# Recognition of nitrogen regulatory protein P-II by a helical minibinder

A surface that mixes exposed rings with charged side chains poses a double problem: a binder has to shield the nonpolar groups from water while compensating the charges it covers. Bacterial nitrogen regulatory protein P-II presented such a surface to a 90-residue helical minibinder.

Target sequence: MRKVEIITRPFKLDEVKAALTELGIQGMTVTDVRGFGRQRGHKEVYRGAEYQVDFVPKVKIEVVIADEMVAEIVEAVTNAARTNQIGDGKIFVSPVDEVVRIRTGETGDEAI

Starting binder sequence: GRETLRRIRELLERLIDFFLRLPEPKRNEEAIALAEKALADVENITFVLDLVQFILRMVEGNPQYAEARRILNEIKKVAMELFRKRQAAQ

In silico complex, binder last:
């Protein structure tokens, strides 16, 4: 099992969700985050706060999938999120040792 | 085009003005700051879209912000049309 974490543009959330849903992904978690990278969100200095900081809004989408789906998921998400501009984001793939569905106690691939 | 960018600027200014008129403008400080960033860089359409979508999520489900959501959705509509046009030209 693999966890796929997608950090990308907020306005691409619906397209990414649609692409994942089309591939049969039923469960996903979305978090509103701030990202810092090579493209600064240049900000003017704002008094009393943080503001030489280049953090910009992003979304993080998390799904857990079977190992054999990783290549297809990565391709679909990349195509859905790409604008070909700096700030398109990144996809992280990591191993997951166990998944447990809280309602049923099902584990592994049955719990995805 | 240029007329589309003028429309987006106008809508962003109206959005900021709306947040400033709410009873507790401190609660809206982040939304105002994001809208001001979008206004300062309105030609960066993907950035505008990102900020608008983030503000939409901040105000989701709250009737107090119904007008803000209407303005934000219009910005999103206009900016998305321009984004798609630019993508097609690539």
């Amino acid at each position: 099992m693999r966890k796929v974490e997608i950090i990308t543009r907020p306005f691409k959330l619906d397209e990414v969700k649609a692409a994942l849903t089309e591939l049969g992904i039923q469960g996903m978690t979305v978090t509103d985050v701030r990202g810092f990278g090579r493209q600064r969100g240049h900000k003017e200095v704002y008094r009393g706060a943080e503001y030489q900081v280049d953090f910009v809004p992003k979304v993080k989408i998390e799904v857990v999938i079977a190992d054999e789906m990783v290549a297809e998921i990565v391709e679909a998400v990349t195509n859905a999120a790409r604008t070909n501009q700096i700030g398109d984001g990144k996809i992280f793939v990591s191993p997951v040792d166990e998944v447990v569905r809280i309602r049923t106690g099902e584990t592994g691939d049955e719990a995805i | 085009g240029r007329e589309t960018l003028r429309r987006i600027r106008e809508l962003l200014e109206r959005l900021i003005d709306f947040f400033l008129r709410l009873p507790e403008p401190k609660r809206n400080e982040e939304a105002i700051a994001l809208a001001e960033k979008a206004l300062a860089d309105v030609e960066n359409i993907t950035f505008v879209l990102d900020l608008v979508q983030f503000i939409l999520r901040m105000v989701e489900g709250n009737p107090q912000y119904a007008e803000a959501r209407r303005i934000l959705n219009e910005i999103k509509k206009v900016a998305m049309e321009l984004f798609r046009k630019r993508q097609a030209a690539q």

All structures and binding effects described here were computed, not measured. Each step introduced one or more mutations into the reference, meaning the best binder so far, initially the starting design.

## 1. Asp50→Phe

The model output for Asp50→Phe was greatly impaired binding. In the reference, Asp50 on binder helix 3 formed a salt bridge with target Arg9 and lay against target Pro10 and Phe11. The variant could not be placed reliably on the target. A bulky, uncharged ring was probably a poor substitute for a carboxylate beside arginine, and aspartate was retained.

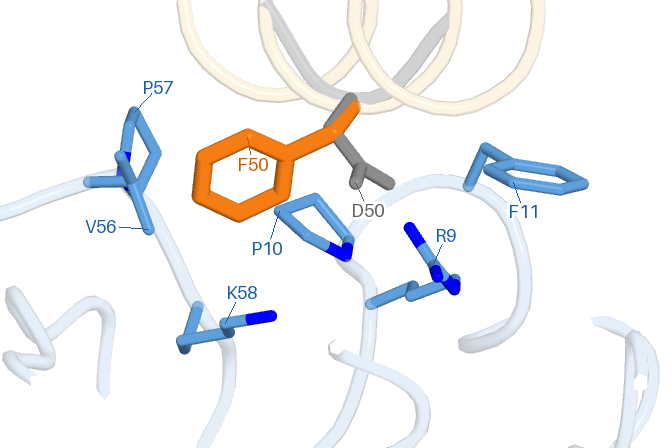
Asp50→Phe, with the variant laid onto the earlier design's pose, showing the old side chain in gray, the new one in orange and target residues, including Arg9, Pro10 and Phe11, in blue. Here and below, any dashes link polar atoms that lie close in one sampled model; only those that persist from model to model count as bonds in the text.

## 2. Phe54→Trp/Met80→Glu

Applied to the reference, Phe54→Trp/Met80→Glu was predicted to disfavor binding and was set aside. Phe54 on binder helix 3 had rested against target Asp32, Arg34 and Pro57, while Met80 on binder helix 4 touched target Phe11. No dependable pose emerged for the variant. The larger indole may have fitted poorly, or the new charge may have been costly beside a nonpolar ring; this step could not separate the two.

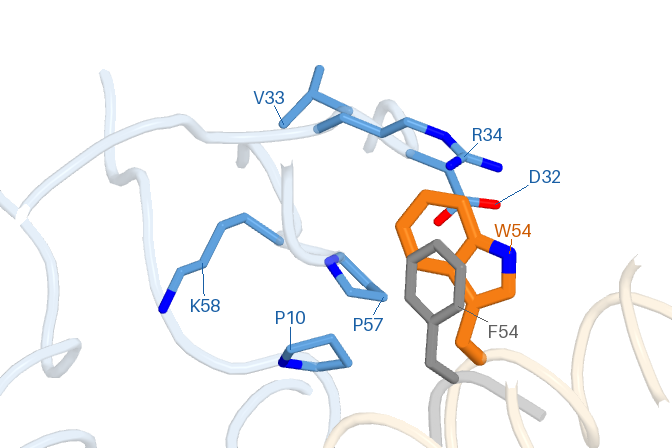
Phe54→Trp beside target Pro10, Asp32, Arg34 and Pro57.

## 3. Phe83→Tyr

The Phe83→Tyr variant was predicted to bind better and became the reference. On binder helix 4, phenylalanine had contacted target Phe11, Lys12 and Thr83. Tyrosine preserved the packing with Phe11 and Thr83 and made a hydrogen bond to Lys12, while binder Asp50 gained one to the backbone of target Phe11. A ring with a polar tip apparently suited this boundary between nonpolar and polar surface.

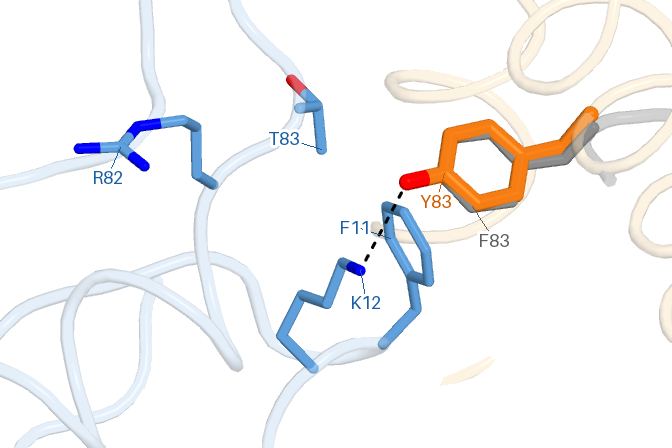
Phe83→Tyr with target Phe11, Lys12, Arg82 and Thr83.

## 4. Thr46→Pro

For Thr46→Pro, the model indicated essentially unaltered binding. Threonine on binder helix 3 had hydrogen-bonded to target Arg9 and Gln85 and touched target Phe11 and Thr83. Proline, which has no hydroxyl, simply leaned on Phe11 and Gln85. The hydrogen bonds may have offered little advantage over bonds to water. With nothing gained, threonine stayed.

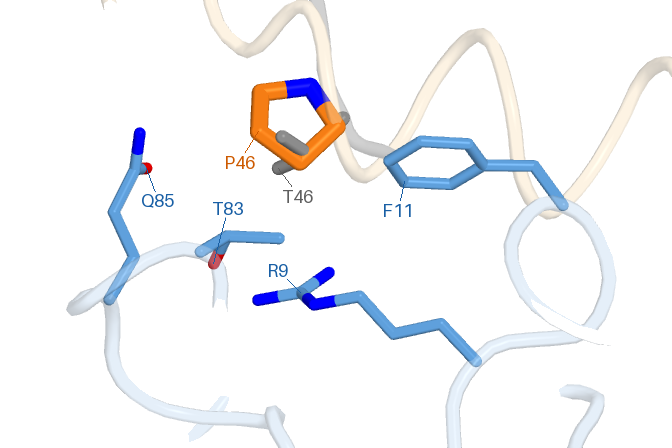
Thr46→Pro among target Arg9, Phe11, Thr83 and Gln85.

## 5. Asp50→Glu

Introduced into the reference, Asp50→Glu strongly disfavored predicted binding and was rejected. Binder Asp50 had paired with target Arg9, nestled against target Pro10 and Phe11, and accepted a hydrogen bond from the Phe11 backbone. With glutamate, the binder's placement became uncertain. Because the charge was conserved, the result suggested that reach mattered too, and that one extra methylene put the carboxylate out of position.

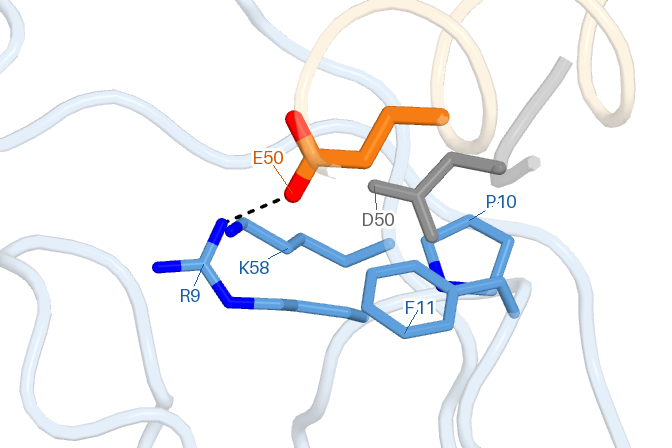
Asp50→Glu near target Arg9, Pro10, Phe11 and Lys58.

## 6. Gln53→Ser

The Gln53→Ser variant was kept as the new reference, with better computed binding. On binder helix 3, serine touched target Pro10 and Phe11, as glutamine had. Binder Arg57 gained contact with target Leu13, whereas binder Thr46 lost target Thr83 and binder Asp50 lost its hydrogen bond to the target backbone. A shorter side chain may have let the helix settle more comfortably, although these mixed changes did not clearly explain the gain.

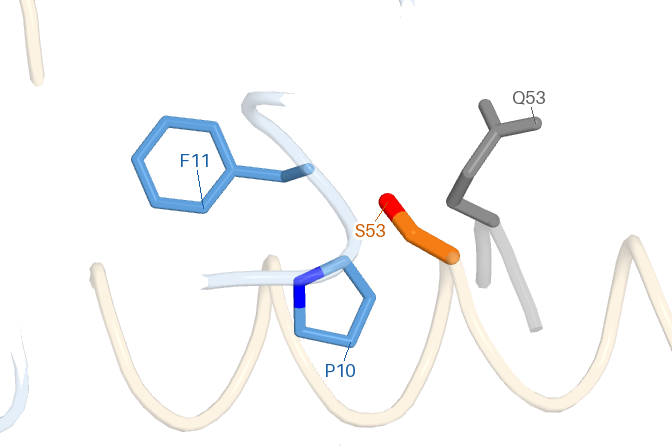
Gln53→Ser beside target Pro10 and Phe11.

## 7. Ile32→Leu/Glu36→Ile

The model returned improved binding for Ile32→Leu/Glu36→Ile, and both mutations were carried forward. Neither position on binder helix 2 had previously engaged the target consistently. Now Leu32 met target Tyr51, and Ile36 met target Tyr46 and Tyr51. On binder helix 1, Ile16 and Leu20 also closed against target Tyr46, and binder Asp17 formed a salt bridge with target Arg47.

The pair plausibly created a nonpolar face on which the tyrosine rings could lie, extending the interface. Neither mutation was tested alone, so the credit could not be divided.

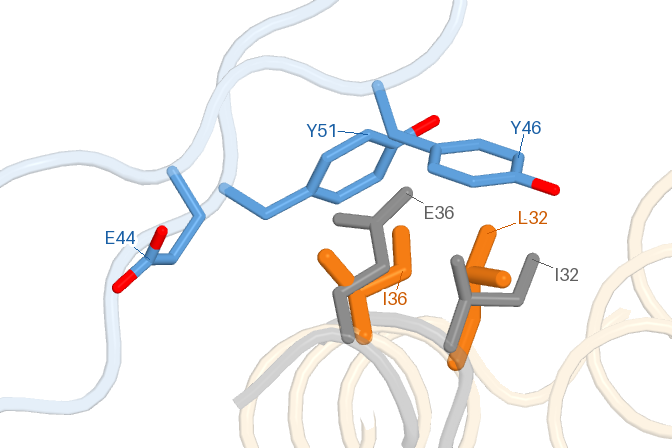
Ile32→Leu/Glu36→Ile with target Glu44, Tyr46 and Tyr51, the old binder laid onto the new pose.

## 8. Leu34→His/Asp50→Pro

Applied to the reference, Leu34→His/Asp50→Pro was computed to disfavor binding severely and was discarded. Leu34 on binder helix 2 had covered target Val53 and Pro57, and binder Asp50 had paired with target Arg9. The variant yielded no trustworthy complex. Proline removed the charge and could have distorted helix 3, while histidine brought polarity to a nonpolar patch. Earlier steps made the loss of aspartate a likely cause, but histidine's share remained unknown.

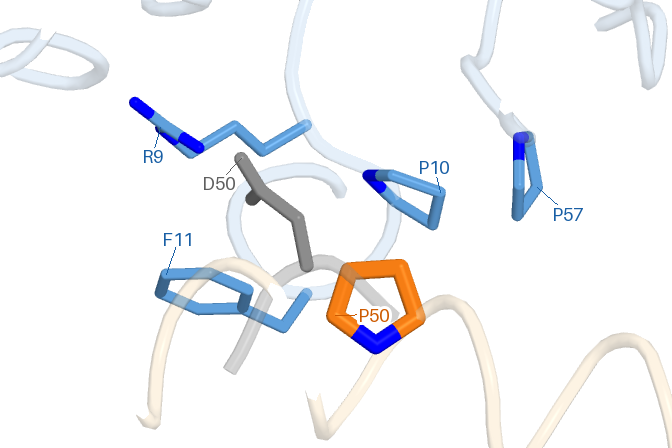
Asp50→Pro with target Arg9, Pro10, Phe11 and Pro57.

## 9. Glu13→Lys

The Glu13→Lys variant showed neither gain nor loss in predicted binding, and the reference stood. Either side chain on binder helix 1 only grazed target Tyr46, although binder Ile36 picked up a contact with target Glu44 in the variant. Tolerance of a charge reversal suggested a peripheral position, largely surrounded by water.

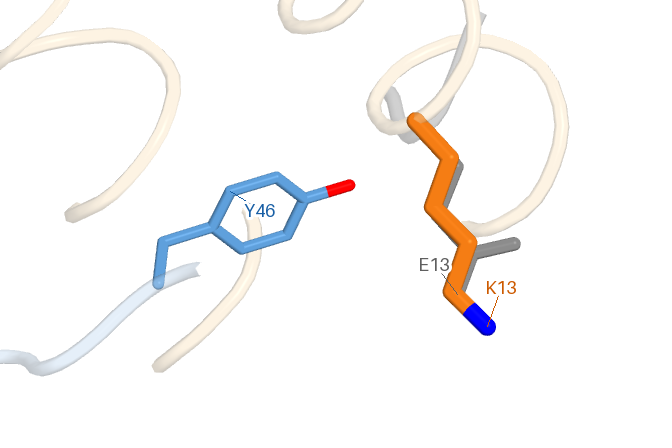
Glu13→Lys near target Tyr46.

## 10. Leu51→Ala

Modelled binding was about the same after Leu51→Ala, which was not adopted. Shortening this side chain on binder helix 3 removed its contact with target Pro57. Binder Asp50 regained its hydrogen bond to the backbone of target Phe11. Around target Glu44, binder Ile36 gained contact, binder Lys37 lost its packing and salt bridge, and the like charge of binder Asp41 was no longer close. These changes may have cancelled, or the leucine may have contributed little.

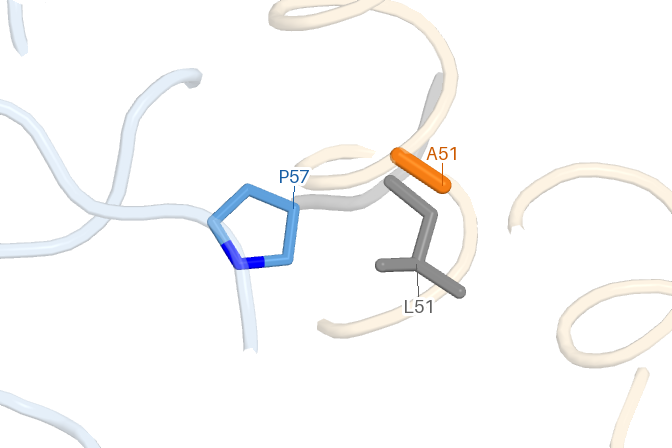
Leu51→Ala beside target Pro57.

## 11. Leu49→Ile

Placed in the reference, Leu49→Ile disfavored predicted binding, so leucine remained. Both isomers on binder helix 3 touched target Phe11, but packing was lost between binder Lys37 and target Glu44, and between binder Arg57 and target Asp32. Isoleucine branches closer to the backbone, which may have altered how the helix sat against the ring and loosened contacts farther away.

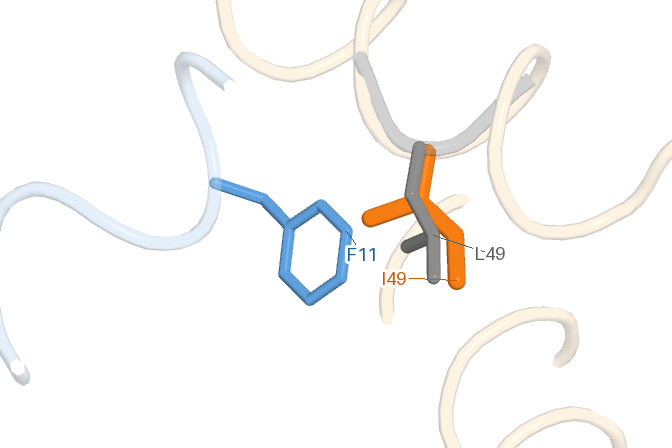
Leu49→Ile next to target Phe11.

## 12. Met80→Phe

The Met80→Phe variant was expected to bind about equally well and was not kept. From binder helix 4, the ring contacted target Phe11, as the flexible thioether had. Either nonpolar group seemed to provide adequate cover, with no evident reward for pairing two aromatic rings.

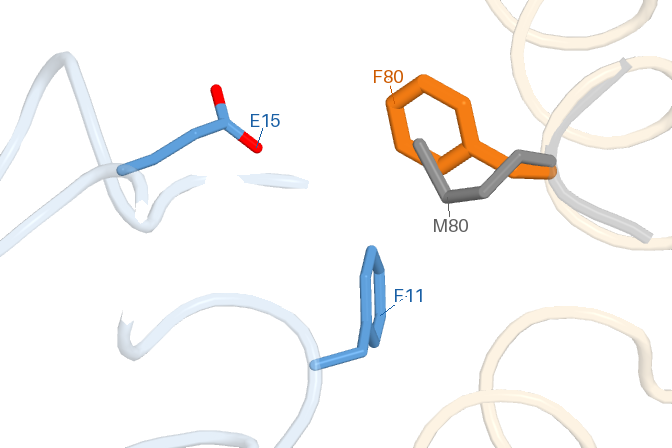
Met80→Phe with target Phe11 and Glu15.

## 13. Ile16→Val

The model reported essentially unchanged binding for Ile16→Val. Although one carbon smaller, valine on binder helix 1 still reached target Tyr46. That carbon therefore appeared dispensable so long as a branched, nonpolar group met the ring. The reference retained isoleucine.

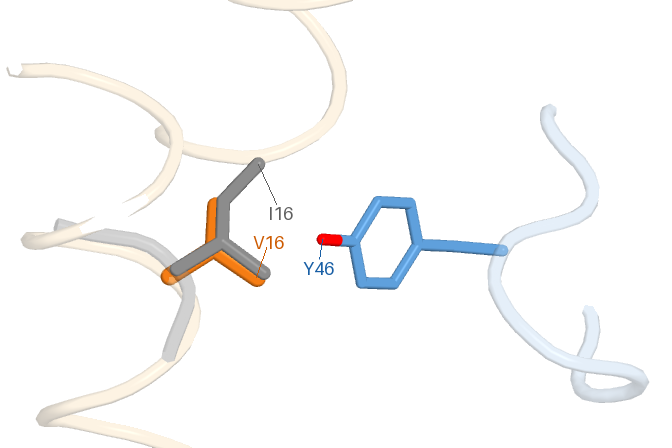
Ile16→Val beside target Tyr46.

## 14. Lys37→Arg

Applied to the reference, Lys37→Arg was predicted to be neutral, and lysine stayed. On binder helix 2, both residues lay along target Glu44 and Val53, but arginine did not reproduce the salt bridge to Glu44. Meanwhile, binder Ile36 reached that glutamate and binder Asp41 was no longer near it. The ion pair was perhaps worth little, or its loss was offset by added packing and reduced repulsion.

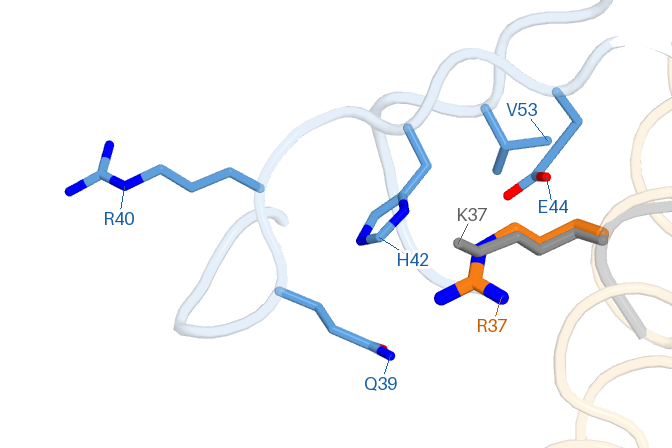
Lys37→Arg among target Arg40, His42, Glu44 and Val53.

## 15. Phe54→Trp

The Phe54→Trp variant was predicted to bind worse and was dropped. Tryptophan met the same target residues as phenylalanine, namely Pro10, Asp32, Arg34 and Pro57, but binder Arg57 lost its packing against target Asp32. The larger ring may have crowded this arginine, one helical turn away. Tryptophan alone could thus have accounted for the decline in step 2, leaving the effect of Met80→Glu unresolved.

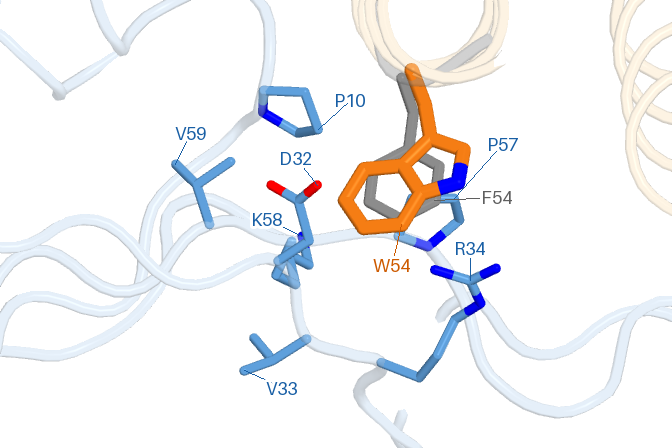
Phe54→Trp with target Pro10, Asp32, Arg34, Pro57 and Val59.

## 16. Ile36→Met

The model output for Ile36→Met was impaired binding, so isoleucine was retained. Methionine on binder helix 2 kept the contacts with target Tyr46 and Tyr51 and added target Ala49, but binder Leu20 parted from target Tyr46. The longer, more flexible chain probably supported the cluster around the tyrosines less well than compact isoleucine, despite reaching a new neighbor.

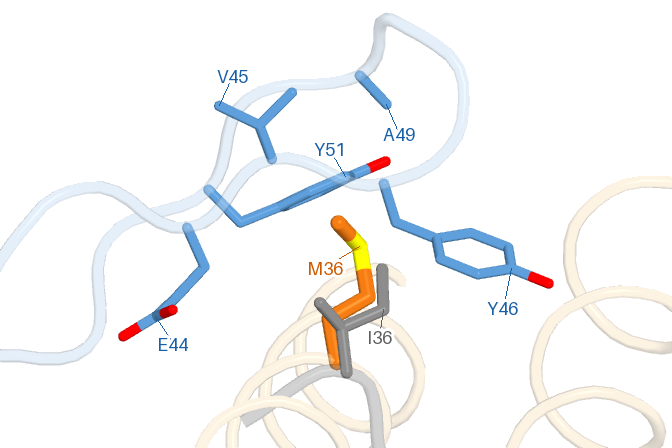
Ile36→Met near target Glu44, Tyr46, Ala49 and Tyr51.

## 17. Asp50→Leu

Introduced into the reference, Asp50→Leu greatly disfavored computed binding and was rejected. Binder Asp50 had fitted against target Arg9, Pro10 and Phe11, whereas the variant had no well-defined position on the target. Leucine resembles aspartate in length and branching but cannot form a salt bridge with arginine. Together with the other substitutions here, this suggested a need for both negative charge and short reach.

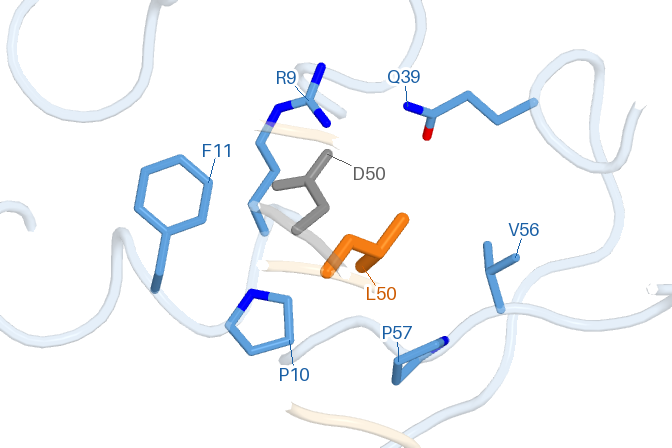
Asp50→Leu beside target Arg9, Pro10, Phe11 and Pro57.

## The resulting design

The best design was the reference established in step 7, carrying Ile32→Leu/Glu36→Ile/Gln53→Ser/Phe83→Tyr. It was predicted to bind far better than the starting design, and its interface was modelled with confidence.

Final binder sequence: GRETLRRIRELLERLIDFFLRLPEPKRNEEALALAIKALADVENITFVLDLVSFILRMVEGNPQYAEARRILNEIKKVAMELYRKRQAAQ

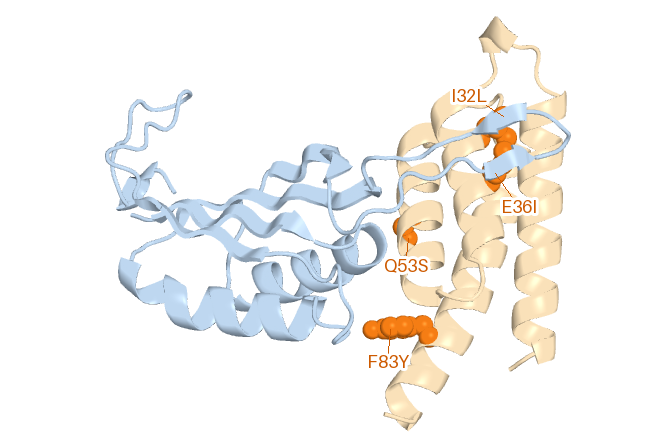
The whole final complex, with the target in pale blue, the binder in pale orange and the side chains that differ from the start as orange spheres.

## What the target asked of a binder

The predictions most strongly favored aspartate at binder position 50, facing target Arg9. Around target Phe11, they favored a binder with leucine at 49, a small serine at 53 and a hydrogen-bonding tyrosine at 83, and accepted methionine or phenylalanine at 80. Against the target's strands, phenylalanine was preferred to tryptophan at binder position 54, flanked by salt bridges from binder Glu30 to target Arg34 and from binder Arg57 to target Asp32.

Target Tyr46 and Tyr51 were best served by branched nonpolar side chains: binder Leu32 and Ile36 together, supported by Leu20 and by isoleucine or valine at 16. Binder positions 13, 37, 46 and 51 each tolerated the one substitution tried.

The predictions argued above all against replacing binder Asp50, even with glutamate. They also disfavored isoleucine at 49, tryptophan at 54 and methionine at 36, seemingly conservative mutations that kept their own target partners while contacts elsewhere were lost.